# Editing a minibinder against a GspG C-terminal domain-containing protein

The target was the type II secretion system protein GspG C-terminal domain-containing protein from unclassified Planctomycetota.

Target sequence: MCKQRAMAMPVSMTWLVLAGLLAGCAELSENWSPATIAETELRGNKIIAALKRYRSEYRFYPKHLDALAPRYLPAIPAPTAGDRVWHYATLDAGSAFQLWVEGKAADNRGYLFDSATGRWMHLRPLPGNG

Starting binder sequence: MVTQEDIAALLFRLVRQLRRRVNGEPVDASELASIEREYERYSREVGADDPELQGNMGQIRRILRALRQ

Modelled complex:
């Protein structure tokens, strides 16, 4: 193997550079890309539909998402944006909920569904204010 | 003049505190007091005829109520 690698020295250096650039760009472009957000929303909407079915039976939203499986969903699909963890809270004594993803500490972004408005919204800090 | 971006940024600060509460972590009382002051300031500036901003203000109010207990 080393003998053949010595023959291909320019190609080997090119591939190492390309591999490093491709890996870095893929991580940055996919965390909050439009496609990643759309997939997170698609998976989140399955959870939202299950939450609504749960409420129609129990009159209130559950305190935890794992109450939805397996009866209303086979499993809770993971989000693809941010730190890839759903955050969830009920409000108004279980009559409303928030479902969202956040970035890690250095990644000051989020994407949130509010049951009262019925809409998804982007969460971003003000530019330059921290 | 209060913008959608201003309210979304305030909401994000508040949602981070909500995440701490639901994960059993202590909520930062100083941050909440600061958010409440900003909320009161914004509530005086948001027009009654802006339904998207009104909806977001209502969301902030509901989360603040939940965090107060």
């Amino acid at each position: 193997m080393c003998k053949q690698r010595a023959m291909a020295m320019p190609v080997s250096m090119t591939w190492l550079v390309l591999a490093g650039l491709l890996a870095g760009c893929a991580e940055l472009s996919e965390n909050w890309s439009p496609a990643t957000i759309a997939e997170t929303e698609l998976r989140g909407n399955k959870i939202i539909a299950a939450l609504k079915r749960y409420r129609s039976e129990y009159r209130f939203y559950p305190k935890h998402l794992d109450a939805l499986a397996p009866r209303y969903l086979p499993a809770i699909p993971a989000p693809t944006a941010g730190d890839r963890v759903w955050h969830y809270a009920t409000l108004d004594a279980g009559s409303a909920f928030q479902l969202w993803v956040e970035g890690k500490a250095a990644d000051n972004r989020g994407y949130l569904f509010d049951s009262a408005t019925g809409r998804w919204m982007h969460l971003r800090p003000l530019p330059g204010n921290g | 003049m209060v913008t959608q971006e201003d309210i979304a940024a305030l909401l994000f600060r508040l949602v981070r505190q909500l995440r701490r509460r639901v994960n059993g972590e202590p909520v930062d009382a100083s941050e909440l007091a600061s958010i409440e002051r900003e909320y009161e300031r914004y509530s005086r500036e948001v027009g009654a005829d802006d339904p998207e901003l009104q909806g977001n203000m209502g969301q902030i109010r509901r989360i603040l109520r939940a965090l107060r207990q």

All structures and effects on binding described here were computed predictions, not measurements.

## E5F

The E5F mutant was predicted to bind about as well as the starting design. In the binder's first helix, Glu5 had only grazed target Leu126, whereas the phenylalanine rested against Pro127. Aromatic rings often pair well with proline, but this loop contact brought no evident benefit, and the starting design remained the parent sequence.

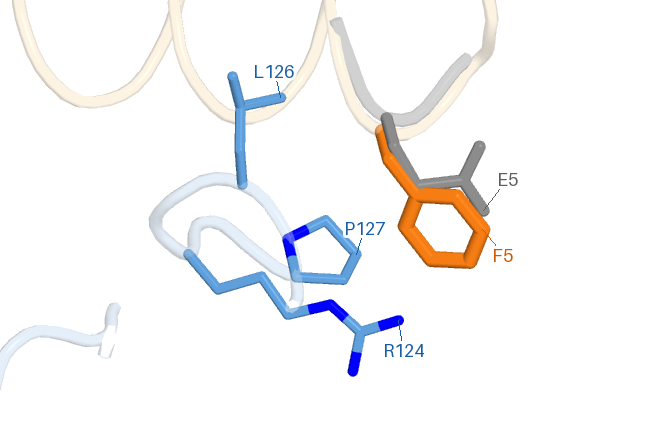
E5F beside target Arg124, Leu126 and Pro127, with the old side chain in gray, the new one in orange and target residues in blue. Throughout, dashed lines are the polar contacts of just the one model drawn; the discussion ignores those that don't recur across predictions.

## I63F

I63F was predicted to diminish binding sharply and was discarded. Ile63, in the binder's third helix, had lain against Leu91 on a target strand. Phenylalanine kept that contact and also reached target Gln98, while binder Gln59 moved its hydrogen bond from Gln98 to Asp114. The rigid ring was probably too bulky to let the helix sit comfortably.

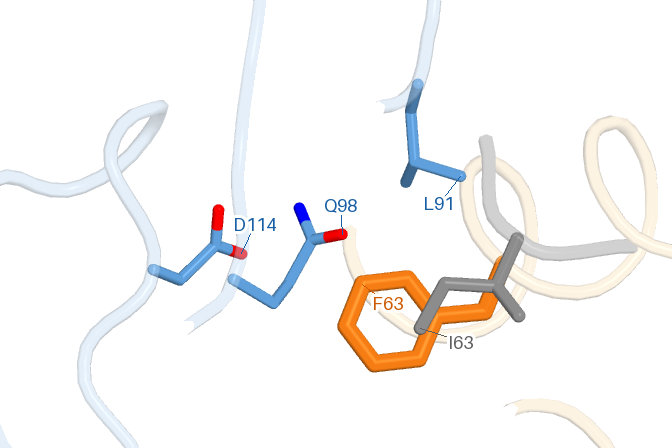
I63F with target Leu91, Gln98 and Asp114.

## I63V

With valine at the same position, predicted binding was essentially unchanged, and the parent sequence stayed. The shorter side chain only brushed target Leu91 and Gln98, and binder Gln59 again lost its hydrogen bond to Gln98. Neither that bond nor close contact from residue 63 therefore seemed essential.

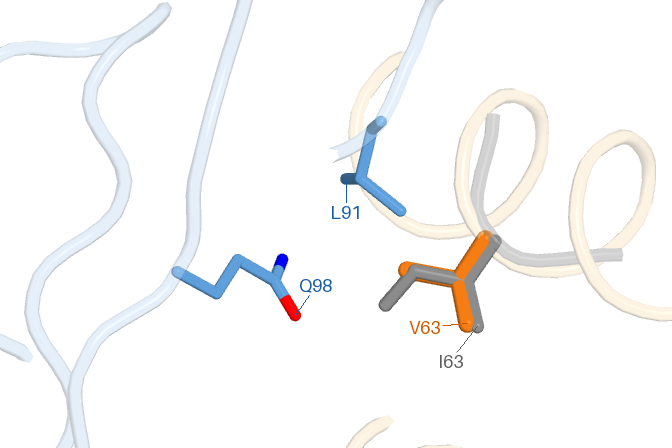
I63V with target Leu91 and Gln98.

## E5F+E52W

The E5F+E52W mutant was expected to be neither a stronger nor a weaker binder, and it was not adopted. This time Phe5 merely skimmed target Leu126. In the third helix, Glu52 had scarcely reached target Arg119, but tryptophan lay against it, and binder Asn56 gained contact with target Met121. An indole can interact favorably with arginine, although losing the nearby negative charge may have offset any gain.

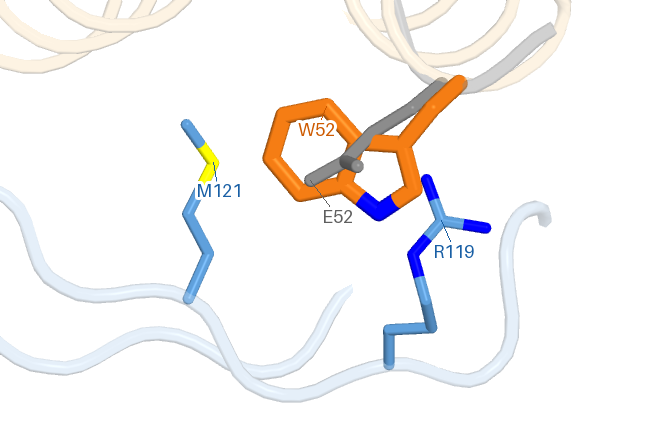
E52W with target Arg119 and Met121.

## N56S+Q59Y

N56S+Q59Y, both in the third helix, gave a mutant expected to be a much weaker binder, so neither edit was kept. Asn56 had lightly touched target Arg119 and Met121, and serine retained only the faint Met121 contact. Gln59 had hydrogen-bonded to target Gln98 and lain against Asp114, whereas tyrosine met Asp114 and Thr117 without that bond. Since I63V had lost the bond harmlessly, the ring's bulk was a likelier cause, though the serine could have contributed.

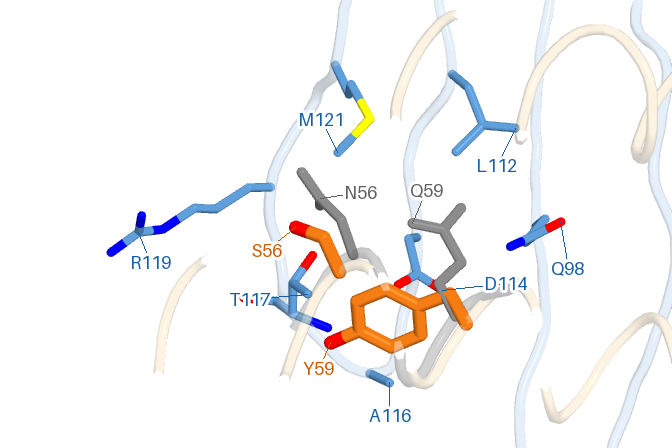
N56S+Q59Y with target Gln98, Leu112, Asp114, Ala116, Thr117, Arg119 and Met121.

## R16K

R16K was predicted to boost binding, and this mutant became the parent sequence. Like the arginine before it, Lys16 in the first helix hydrogen-bonded to Asn108 in a target loop. One turn away, binder Phe12 gained contact with target Gly110. Lysine preserved the positive charge and the hydrogen bond donor in a slimmer side chain, which may have let Phe12 settle more closely.

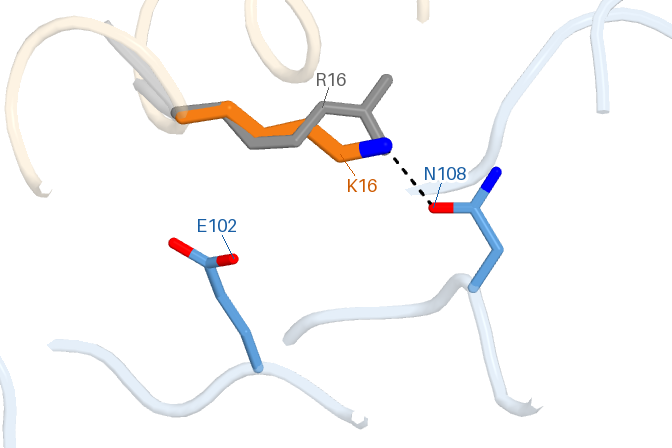
R16K with target Glu102 and Asn108.

## E5Q+L18Q

The E5Q+L18Q mutant was expected to be a weaker binder than the new parent sequence and was set aside. Gln5 remained at the fringe of target Leu126. In the first helix, Gln18 took over the leucine's contacts with target Ala89 and Trp100, placing a polar amide on a largely nonpolar patch. That mismatch was the more plausible cause, given that position 5 had tolerated phenylalanine, but the edits were not tested separately.

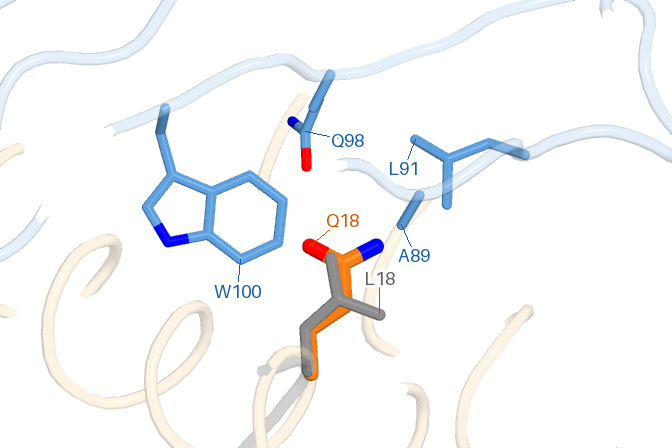
L18Q with target Ala89, Leu91, Gln98 and Trp100.

## Q4R+L11Q

A large drop in predicted binding followed Q4R+L11Q, and both first-helix edits were rejected. Gln4 had grazed target Met121, while arginine found no lasting partner. Leu11 had lain against target Met121 and Leu123, but glutamine kept only Met121. Because residue 4 had been marginal, the loss probably came mainly from putting a polar group against these hydrophobic strand residues.

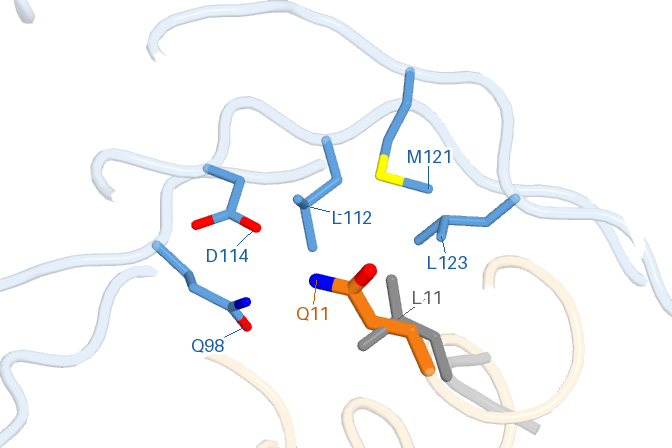
L11Q with target Gln98, Leu112, Asp114, Met121 and Leu123.

## V15F+R62K

The V15F+R62K mutant was expected to be a far weaker binder and was dropped. In the parent sequence, Val15 of the first helix nestled against target Trp100 and Leu112, and Arg62 of the third formed a salt bridge with target Asp114. The mutant could not be placed reliably on the target, leaving its contacts unknown. Phenylalanine may have overfilled the valine's space, or lysine may have bridged the aspartate less effectively.

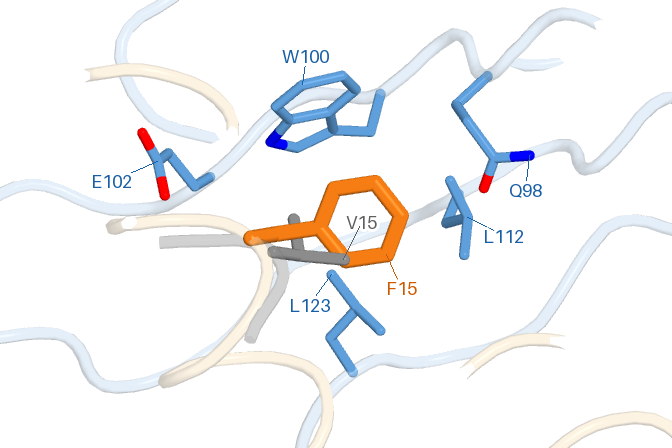
V15F with target Gln98, Trp100, Glu102, Leu112 and Leu123.

## K16N+A66L

K16N+A66L was also predicted to diminish binding severely, and the parent sequence was retained. Lys16 had hydrogen-bonded to target Asn108, and Ala66, near the end of the third helix, had just reached target Leu91. Again, no dependable binding arrangement emerged. Asparagine might have been too short to preserve the bond, and leucine might have crowded the target strand, but neither explanation could be checked.

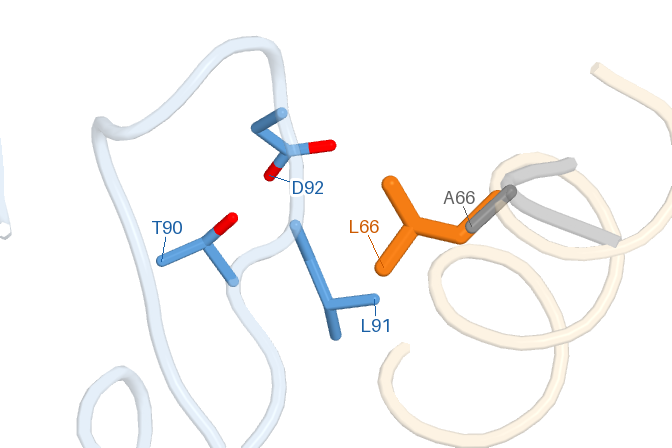
A66L with target Thr90, Leu91 and Asp92, shown with the mutant laid onto the parent sequence's pose.

## F12W+Q59A

F12W+Q59A left predicted binding about level and was not carried forward. Binder Phe12 had contacted target Glu102, Asn108, Arg109, Gly110, Leu123, Arg124 and Pro125. Tryptophan kept all but Pro125 and added a hydrogen bond to Asn108, suggesting that this site could accommodate either ring. Alanine at binder position 59 gave up the hydrogen bond to target Gln98 and only skimmed Gln98 and Asp114. Both edits may have been neutral, or their effects may have cancelled.

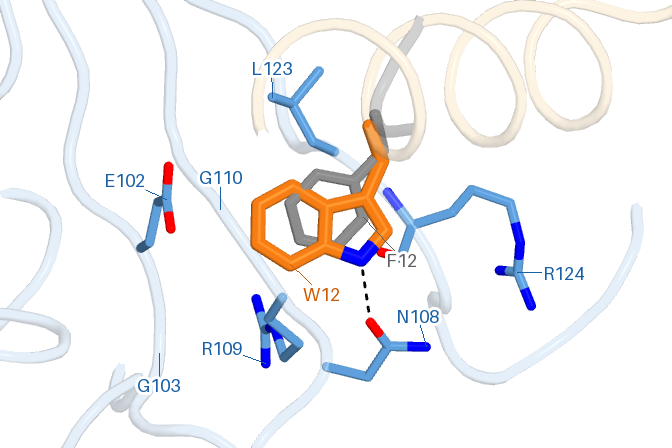
F12W with target Glu102, Gly103, Asn108, Arg109, Gly110, Leu123 and Arg124.

## A8E+R65Y

No appreciable change in binding was predicted for A8E+R65Y, so the parent sequence stood. In the first helix, Ala8 had lightly touched the target from Met121 to Arg124. Glutamate made firmer contact with Met121 and His122, and binder Ala9 gained a backbone hydrogen bond with target Arg124. In the third helix, Arg65 had formed a salt bridge with target Asp92, whereas tyrosine made no persistent contact. That bridge was either dispensable or compensated by the gains around residue 8.

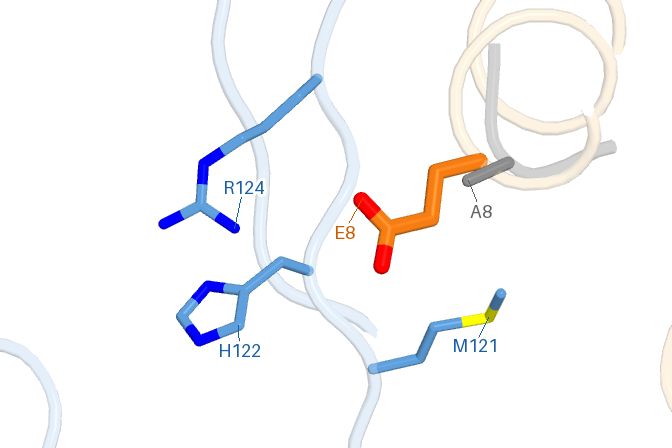
A8E with target Met121, His122 and Arg124.

## L18M

The L18M mutant was expected to be a weaker binder and was discarded. Methionine touched target Ala89 and Trp100, just as leucine had. Binder Ile63 gained contact with target Gln98 as Gln59 lost it, but a similar shift had occurred in a neutral mutant, so the contacts did not explain the decline. Methionine and glutamine are both more flexible than leucine, whose compact, branched shape may have fitted this patch best.

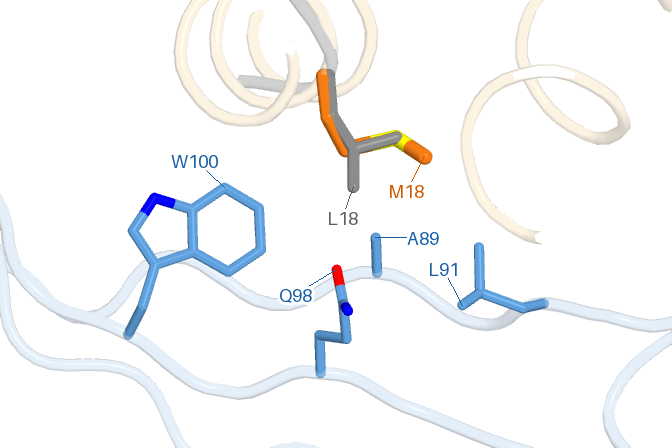
L18M with target Ala89, Leu91, Gln98 and Trp100.

## N23S

N23S was predicted to diminish binding, leaving the parent sequence in place. Neither asparagine nor serine at this first-helix position held a consistent contact with the target, and the only difference was an added contact between binder Val15 and target Leu123. The contacts offered no explanation, although an effect on the end of the helix was possible.

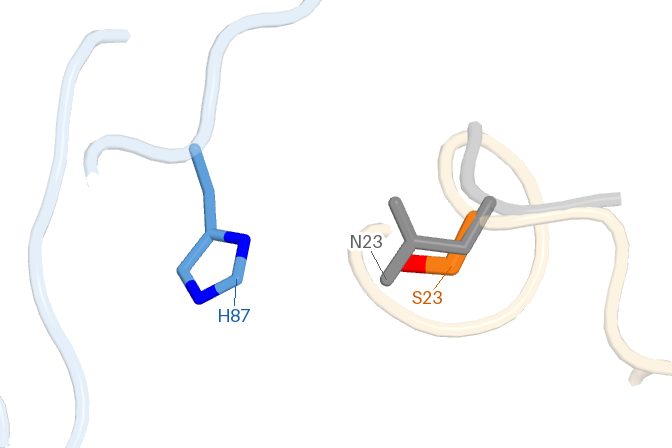
N23S with target His87.

## R19T+R62L

The R19T+R62L mutant was expected to be a considerably weaker binder and was rejected. Arg19, in the first helix, had lain against target His87 and formed a salt bridge with Glu102. Threonine still touched both and hydrogen-bonded to Trp100 and Glu102, but it carried no charge. Leu62 contacted target Asp92 in place of the arginine's salt bridge to Asp114. Binder Phe12 also lost target Glu102 and Gly110, and binder Val22 lost target Ala89. Neutral side chains apparently could not replace the charge pairs, though the share of each edit was unknown.

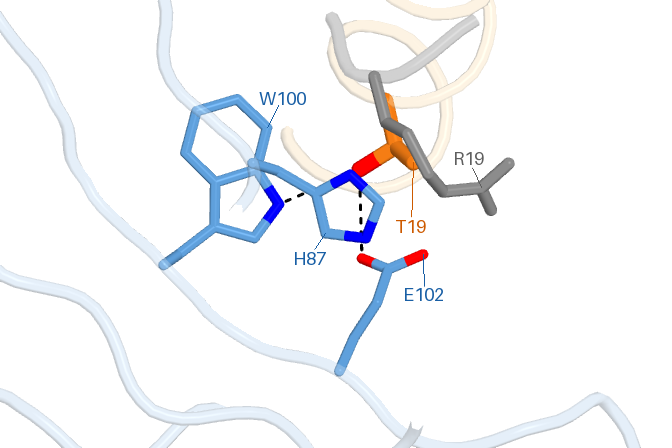
R19T with target His87, Trp100 and Glu102.

## D6E+I63A

D6E+I63A was predicted to boost binding, and both edits were kept. In the first helix, Asp6 had only grazed target Leu126, while the longer glutamate rested against it. Ala63 gave up the isoleucine's close contact with target Leu91, which binder Arg62 now reached. Binder Gln59 exchanged its earlier hydrogen bond to target Gln98 for one involving the backbone and gained contact with Thr117, while binder Leu11 lost target Met121. Removing bulk may have let the third helix settle, but valine alone had been neutral, and the benefit could equally have come from Glu6.

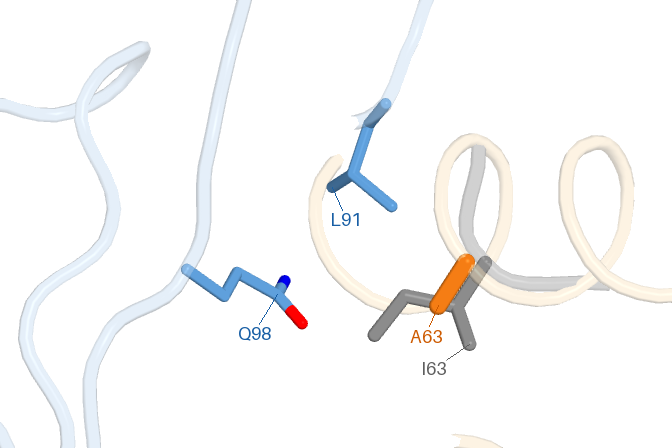
I63A with target Leu91 and Gln98.

## The resulting design

The best design overall carried D6E+R16K+I63A. It was expected to be a stronger binder than the starting design, and its interface was predicted with confidence.

Final binder sequence: MVTQEEIAALLFRLVKQLRRRVNGEPVDASELASIEREYERYSREVGADDPELQGNMGQIRRALRALRQ

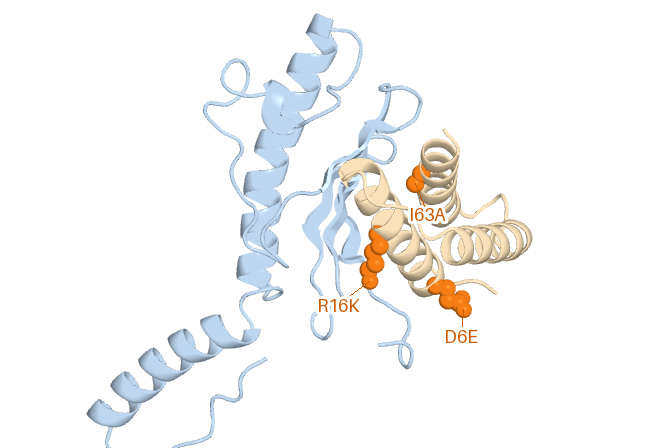
The whole final complex, with the target in pale blue, the binder in pale orange and side chains that differ from the start as orange spheres.

## What this target wants from a binder

The predictions favored a first helix that laid nonpolar side chains along the target's strands: binder Leu11 against target Leu123, Val15 against Trp100 and Leu112, Leu18 against Ala89 and Trp100, and Val22 against Ala89. An aromatic ring at binder position 12 spanned the target's Asn108 and Arg124 loops, where binder Glu6 and Ala9 also met Leu126.

Positive charges flanked this surface. Lysine at binder position 16 was favored over arginine as the partner for target Asn108, while binder Arg19 and Arg62 paired with target Glu102 and Asp114. On the third helix, the predictions favored modest side chains, with Gln59 hydrogen-bonding near target Gln98 and Thr117 and a small residue at position 63.

The clearest things to avoid, each tested alone, were phenylalanine at binder position 63, methionine at 18 and serine at 23. Paired edits also argued, less certainly, against polar residues at 11 and 18, added bulk at 15, 59 and 66, asparagine at 16, and replacing Arg19 or Arg62. Aromatic rings at peripheral positions 5 and 52 added contacts but no predicted gain in binding.